Designing an antibody against a Rhodoferax STAS/SEC14 domain protein

The surface our antibody covers is made of two helices and the strand and loops beside them, where hydrophobic side chains lie next to charged ones. It belongs to a STAS/SEC14 domain-containing protein from Rhodoferax.

Target sequence: MAYTINWERNGAYICYQDRVTFAEFMGAVLEIHADINYITTKYVIHDMLAASELDFSGLDMTAMVAHELGARFTNPGVRPAVVSSDPNMEASTRAFSDLTRLEVGFFSTVAQARAWVTAAPAQ

Starting antibody Fv: VH: EVQLVESGGGLVQPGGSLRLSCAASGFTLGSYVIHWVRQAPGKGLEWVASIFSLIDRTSYADSVKGRFTISADTSKNTAYLQMNSLRAEDTAVYYCARLQFGWFGSVLFMVIDYWGQGTLVTVSS VL: DIQMTQSPSSLSASVGDRVTITCRASQSNIGNFFAWYQQKPGKAPKLLIYSASNLQSGVPSRFSGSRSGTDFTLTISSLQPEDFATYYCQQSESSFGFTFGQGTKVELK

Predicted complex (target, then binder):
């Protein structure tokens, strides 16, 4: 299995490993959004540091945007963060954030992501 | 087959208005970022405006901000460019273009993969 | 706005020549969303190269692209009569705006 979802007191921490495809990433997102815990979730951390390969061939940006909008109906306050050293993942995250006007954090370490998702949003 | 067809070009006086249409077929227009790109006679390509109607997001080049409005009607699968307060320097062929954001193998890309044939706008006294 | 400066503005070449066109970005902190387009008179542009160095499907292998810092290069290894056209570089940092170079007209000598 390319990912493990770890539910935490105030959020979700997803650890990705080995080869990760776009379908597997979307599978993790769908699983989180469908879980009862998502209603009270404050953050979602996508940790991709253990992934040996990110193969997002078949990326469907439209599907990602549509599903994110639907999930924000349920919980508009979630702070998503991506942890990766992959330049394409950074560029994809920035493009998604730019396209949606949603703040999505991108970090090179889990510690940075955790500091960001627990920080108070700027007024 | 993906197609983009522009229409609504013509001759207009300075200060006038014109509305261009971009009819899409072979894909759902609202699911893509759509651009208007123009080319003055004998000149290069200039980005004008963009719309992503799924999230109601628009953007404009500084040269047209406040004068042009991009919109879409997803029930007609058509994008529009409302051009007001037209100037001689707005004379150009106007292209409708589709942005493709994709990832193939290890390569991430963001390109215009389809262009319409263009429609000519002439702003002249 | 990031400006893209193409060089040369025009050139004349013979069939079989190696042709090189350069595009320079005004800023060094740009991503790799850089493309080359071919445009023939009276026609819409056609994508040749995406992400600086990747050949679009159906484009002849005599076309290639490369990047060194802020310099982007399109090369035609052996010019053919059908390559007589104007070539544009294009850069995008966002889905909602991009910049074209001013164009390079390649004329058959």
């Amino acid at each position: 299995m390319a990912y493990t979802i770890n539910w935490e007191r105030n959020g979700a921490y997803i650890c990705y490993q080995d080869r990760v495809t776009f379908a597997e990433f979307m599978g993790a997102v769908l699983e989180i959004h469908a879980d009862i815990n998502y209603i009270t979730t404050k953050y979602v951390i996508h940790d991709m540091l253990a992934a040996s390969e990110l193969d997002f061939s078949g990326l469907d940006m439209t599907a990602m945007v549509a599903h994110e909008l639907g999930a924000r109906f349920t919980n508009p306050g979630v702070r998503p963060a991506v942890v990766s050293s992959d330049p394409n993942m950074e560029a994809s995250t920035r493009a998604f954030s730019d396209l949606t006007r949603l703040e999505v954090g991108f970090f090179s370490t889990v510690a940075q992501a955790r500091a960001w998702v627990t920080a108070a949003p700027a007024q | 087959e993906v197609q983009l067809v522009e229409s609504g070009g013509g001759l207009v006086q300075p200060g006038g208005s014109l509305r261009l249409s971009c009819a899409a077929s072979g894909f759902t227009l609202g699911s893509y970022v759509i651009h208007w790109v123009r080319q003055a006679p004998g000149k290069g390509l200039e980005w004008v405006a963009s719309i992503f109607s799924l999230i109601d997001r628009t953007s404009y080049a500084d040269s047209v901000k406040g004068r042009f409005t991009i919109s879409a009607d997803t029930s007609k699968n058509t994008a529009y460019l409302q051009m007001n307060s037209l100037r001689a320097e707005d004379t150009a062929v106007y292209y409708c273009a589709r942005l493709q954001f994709g990832w193939f193998g290890s390569v991430l890309f963001m390109v215009i993969d389809y262009w319409g044939q263009g429609t000519l706008v002439t702003v002249s006294s | 706005d990031i400006q893209m400066t193409q060089s040369p503005s025009s050139l004349s070449a013979s069939v079989g020549d190696r042709v090189t066109i350069t595009c320079r970005a005004s800023q060094s902190n740009i991503g790799n969303f850089f493309a080359w387009y071919q445009q023939k008179p009276g026609k819409a542009p056609k994508l040749l190269i995406y992400s600086a160095s990747n050949l679009q499907s159906g484009v002849p292998s005599r076309f290639s692209g490369s990047r060194s810092g802020t310099d982007f290069t399109l090369t035609i290894s052996s010019l053919q009569p059908e390559d007589f056209a104007t070539y544009y570089c294009q850069q995008s940092e966002s889905s909602f705006g991009f910049t074209f170079g001013q164009g390079t007209k390649v004329e058959l000598k």

Every structure and outcome here comes from computation, not measurement. Numbering runs sequentially along each chain. Antibody residues are marked heavy or light, and unmarked residues are the target's.

We begin with heavy F52L, heavy L108S and light S94G. Heavy Phe52 rests against Val65 and Leu99, heavy Leu108 covers Ala91 and Ser92, and light Ser94 hydrogen-bonds to Asp98. What is your verdict: a help, a hindrance, or neither? A predicted hindrance, so we keep the starting design. No reliable pose emerges. Shrinking three contacting side chains probably removes too much, though we cannot divide the blame.

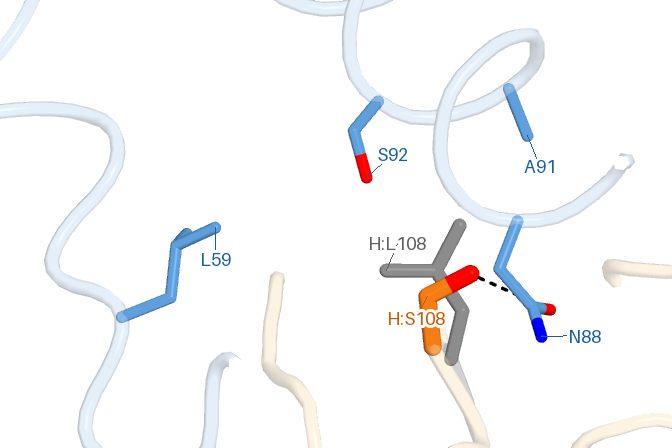
Heavy L108S is shown near Leu59, Asn88, Ala91 and Ser92, with the old side chain gray, the new one orange and target residues blue. Each close-up shows one of several predicted models, with close polar atoms joined by dashes; some don't hold up in repeat predictions, and the text doesn't count them.

Heavy Phe104, in CDR-H3, only grazes Ser57. With heavy F104D, would the antibody hold on more firmly? Yes, far more firmly in the prediction, and this becomes the running best. The aspartate makes no lasting contact, but neighbouring heavy Trp103 gains Leu54 and Ser57, while some other loop contacts are lost. A largely exposed position probably suits a charge better than a greasy ring, and the loop may settle differently.

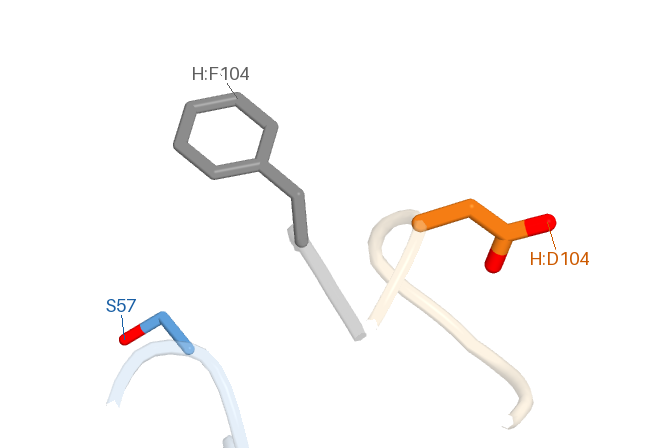
Heavy F104D is shown beside Ser57.

Heavy Phe101, in the same loop, lies against Met61 and Leu99. What does heavy F101I do to complex formation? It is predicted to disfavour it, and the mutation is set aside. Isoleucine reaches the same partners, but heavy Trp103 loses Ser57 and light Ser94 loses its bond to Asp98, so the cost may be indirect.

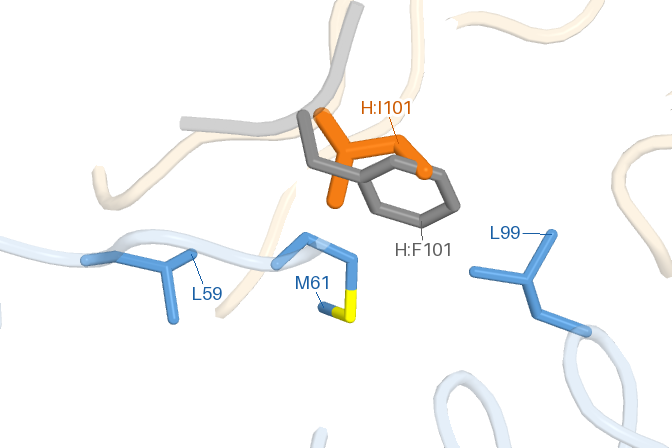
Heavy F101I is shown with Leu59, Met61 and Leu99.

Neither heavy Met110 in CDR-H3 nor light Glu93 in CDR-L3 steadily touches the target. Does heavy M110Q with light E93Y outperform the running best? Yes, it is predicted to, and both carry forward. The glutamine still makes no steady contact, whereas the tyrosine lies against Arg94 and hydrogen-bonds to it. That makes the light mutation the likelier contributor, although this step does not isolate it.

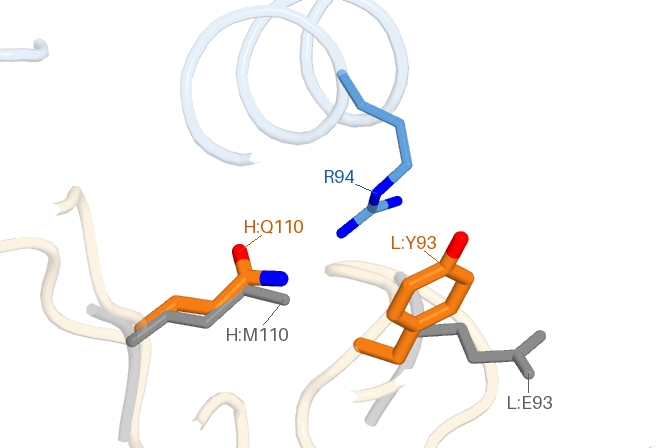
Light E93Y and heavy M110Q are shown with Arg94.

Heavy Arg57, in CDR-H2, hydrogen-bonds to the backbone of Asp98 and Leu99 while leaning on Arg101, another positive charge. Is heavy R57I a help, a hindrance, or neither? A large hindrance to predicted binding, so arginine stays. Isoleucine still touches Arg101, but its side chain cannot donate hydrogen bonds. Those bonds at the helix end apparently outweigh any charge repulsion.

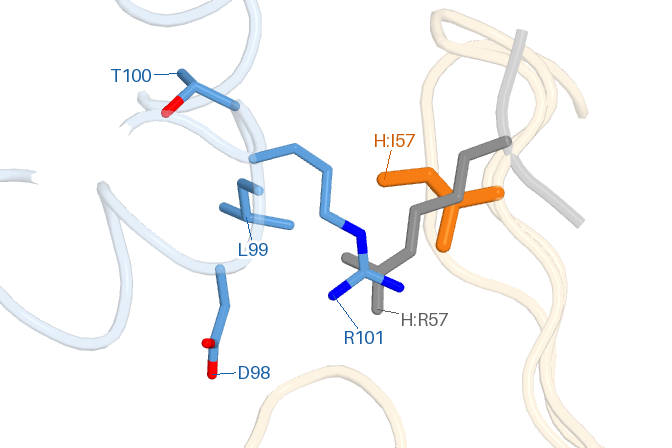
Heavy R57I is shown with Asp98, Leu99, Thr100 and Arg101.

Now pair heavy R57I, removing that same backbone-bonding arginine, with light S92T, at a serine without steady contacts. Would the grip be firmer? No, it is modelled as far less firm, and neither is kept. The threonine finds no partner and the arginine's bonds are again missing, which probably explains the repeat.

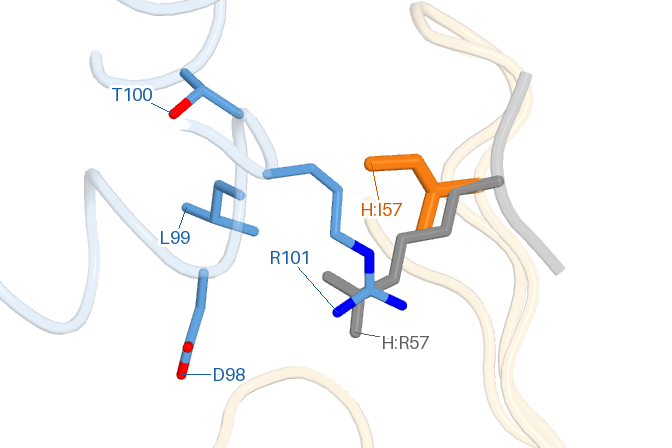
Heavy R57I is shown in this variant near Asp98, Leu99, Thr100 and Arg101.

The next step combines heavy R57V, light S94K and light S95R. Like heavy Arg57, both CDR-L3 serines bond to Asp98, and light Ser95 also touches Leu99. How does complex formation respond? It is predicted to be strongly disfavoured, so the running best stands. Valine touches Arg101, and the lysine and new arginine meet Asp98 without forming salt bridges. Nearby positive charge seems a poor substitute for well-placed hydrogen bonds.

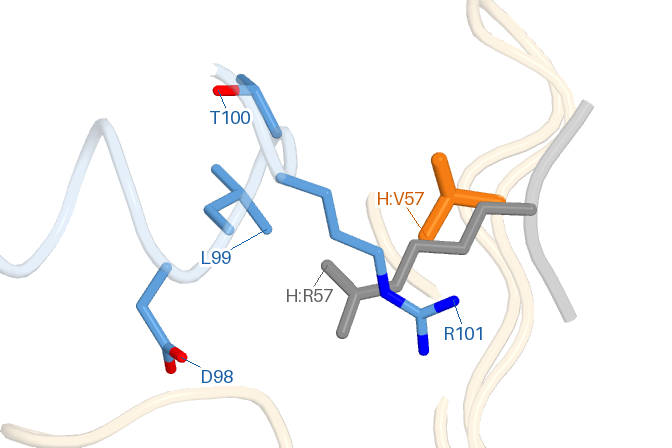
Heavy R57V is shown with Asp98, Leu99, Thr100 and Arg101.

Consider heavy F101I, heavy L108F and light F33E. Heavy Phe101 touches Met61 and Leu99, heavy Leu108 meets Met61 and Ser92, and light Phe33, in CDR-L1, covers Ala91 and Ala95. Does this variant outperform the running best? Yes, in computed binding it does, and all three carry forward. Heavy Phe108 spreads over Asn88, Ala91, Ser92 and Ala95, and its backbone bonds to Asn88. The isoleucine keeps Met61 and the glutamate keeps Ala91. Since heavy F101I alone was unfavourable earlier, its companions probably compensate, perhaps because the helix's small side chains leave room for the new ring.

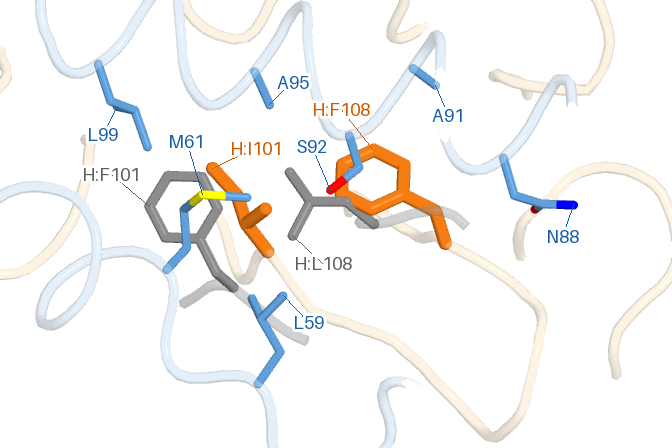
Heavy L108F and F101I are shown with Leu59, Met61, Asn88, Ala91, Ser92, Ala95 and Leu99.

Heavy Ser106, light Tyr93 and light Ser95 bond through their backbones to Asn88, Arg94 and Asp98 respectively. What is your verdict on heavy S106N with light Y93W and S95K? A predicted hindrance, and we keep none. Asparagine preserves the Asn88 bond, but tryptophan merely rests on Arg94 and lysine only brushes Asp98. The lost light-chain bonds are a plausible cause.

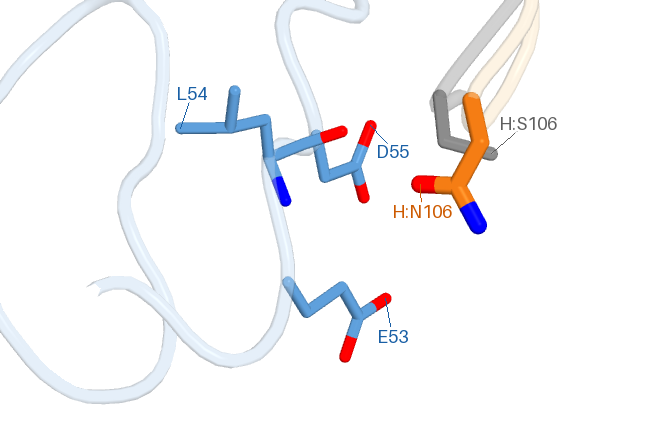
Heavy S106N is shown near Glu53, Leu54 and Asp55.

Heavy Arg57 and light Ser95 both bond to Asp98, and heavy Ile101 touches Met61. Would heavy R57S, heavy I101T and light S95R tighten the hold? No, a looser hold is expected, and the running best remains. Serine bonds to Arg101, threonine keeps Met61, and the new arginine lies over Ala95 and Leu99. These contacts apparently fail to repay the bonds lost at Asp98.

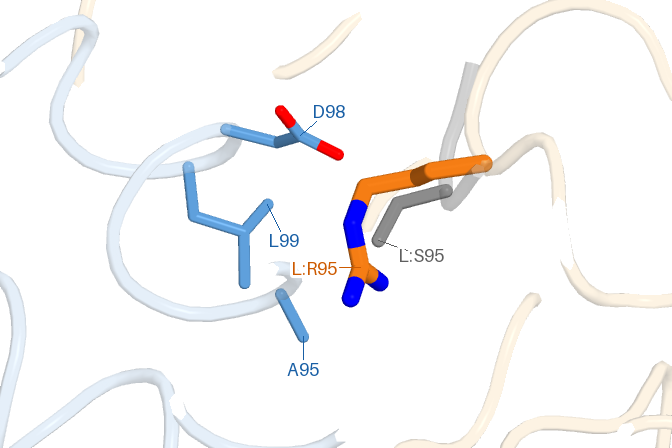
Light S95R is shown with Ala95, Asp98 and Leu99.

Heavy Leu54 skims Thr62 and Val65, while heavy Phe108 covers the helix from Asn88 to Ala95. What follows from heavy L54D with F108L? Complex formation is predicted to be strongly disfavoured, and both are dropped. There is no dependable pose to read. Losing the ring and putting a charge beside Val65 could both cost, but leucine was tolerated at heavy 108 earlier, which casts suspicion on the aspartate.

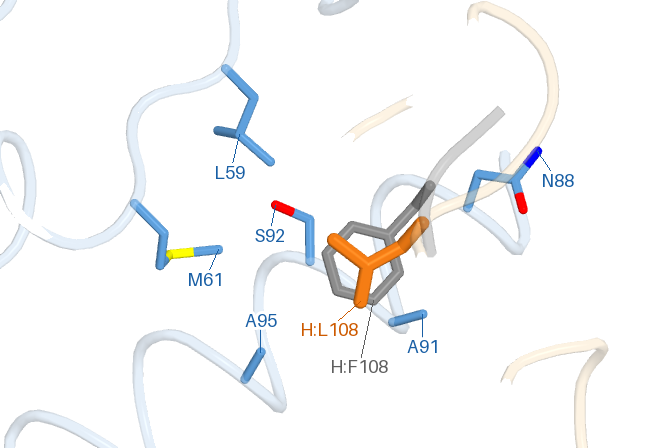
Heavy F108L is shown with Leu59, Met61, Asn88, Ala91, Ser92 and Ala95.

Light Glu33 touches Ala91, and light Tyr93 holds Arg94. Does light E33Y with Y93T outperform the running best? No, it is predicted to underperform badly and is discarded. The new tyrosine bonds to the backbone of Ala91, but threonine lets go of Arg94 and scarcely reaches Asp98. Losing Arg94 may be the main cost.

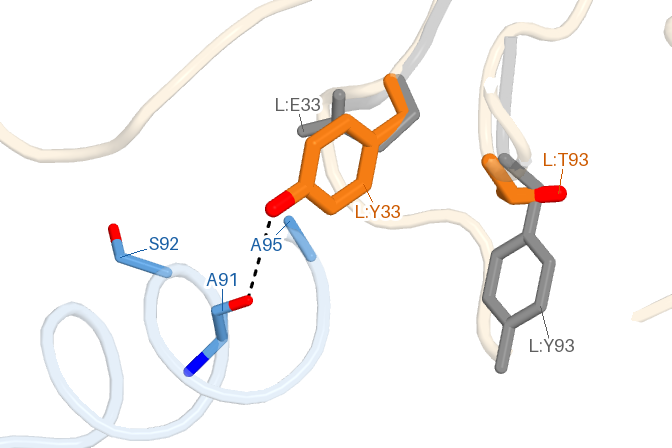
Light E33Y and Y93T are shown near Ala91, Ser92 and Ala95, with the old antibody laid onto the new pose.

Take heavy S106K and light Y93L, replacing the residues that bond to Asn88 and Arg94. Help, hindrance, or neither? A large predicted hindrance, so neither stays. Both replacements only graze those partners, and heavy Gly105 loses its backbone bond to Phe56. Both loops probably sit less snugly.

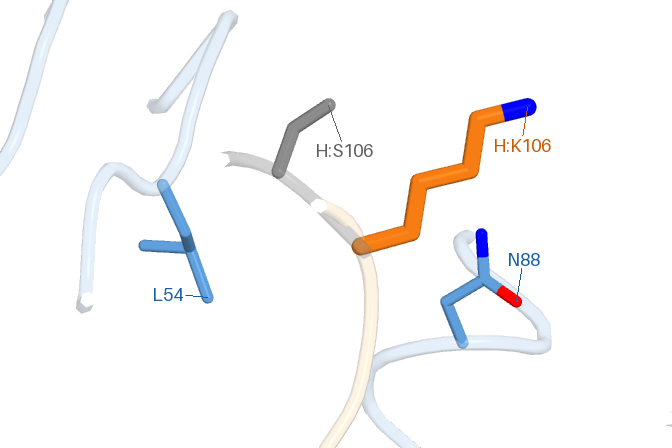
Heavy S106K is shown with Leu54 and Asn88.

Light Y93F removes just the hydroxyl from the ring lying against Arg94. Would the antibody hold more firmly? No, about as firmly as before by prediction, so tyrosine stays. Phenylalanine preserves both the packing and the backbone bond, suggesting that the hydroxyl is dispensable.

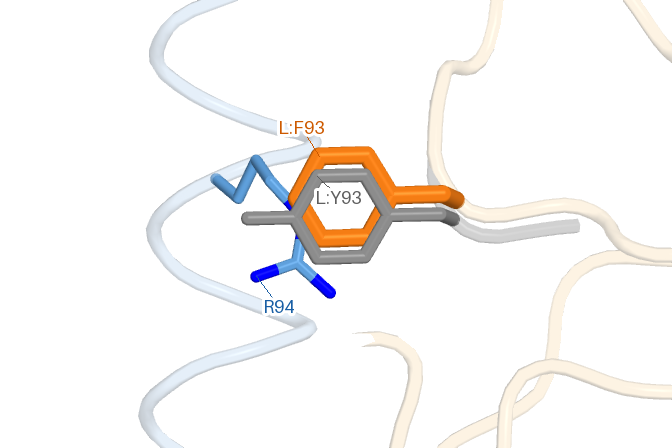
Light Y93F is shown beside Arg94.

The best design overall carries heavy F101I, F104D, L108F and M110Q with light F33E and E93Y. It is predicted to bind far better than the start, with a confidently modelled interface.

Final sequence: VH: EVQLVESGGGLVQPGGSLRLSCAASGFTLGSYVIHWVRQAPGKGLEWVASIFSLIDRTSYADSVKGRFTISADTSKNTAYLQMNSLRAEDTAVYYCARLQIGWDGSVFFQVIDYWGQGTLVTVSS VL: DIQMTQSPSSLSASVGDRVTITCRASQSNIGNEFAWYQQKPGKAPKLLIYSASNLQSGVPSRFSGSRSGTDFTLTISSLQPEDFATYYCQQSYSSFGFTFGQGTKVELK

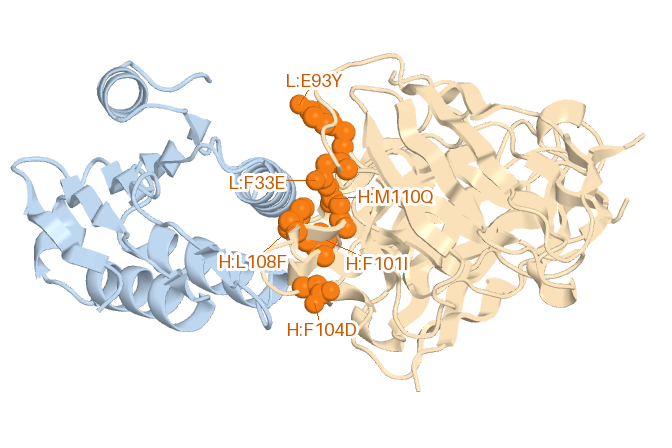
The whole complex is shown with the target pale blue, the antibody pale orange and the mutated side chains as orange spheres.

So what does this target want? The predictions favour aromatic rings in CDR-H3: heavy Trp103, never varied here, among Leu54, Phe56, Leu59 and Met89, and heavy Phe108 across the helix around Ala91. They favour aspartate over phenylalanine at heavy 104, and a hydrophobic contact with Met61 from heavy 101, whose best size seems to depend on its neighbours.

Around Asp98 they favour arginine at heavy 57 and small hydrogen-bonding serines at light 94 and 95, with tyrosine or phenylalanine at light 93 against Arg94. The clearest change to avoid is replacing heavy Arg57. On the weaker evidence of combined mutations, the predictions also discourage long positive side chains at light 94, light 95 and heavy 106, and a negative charge at heavy 54.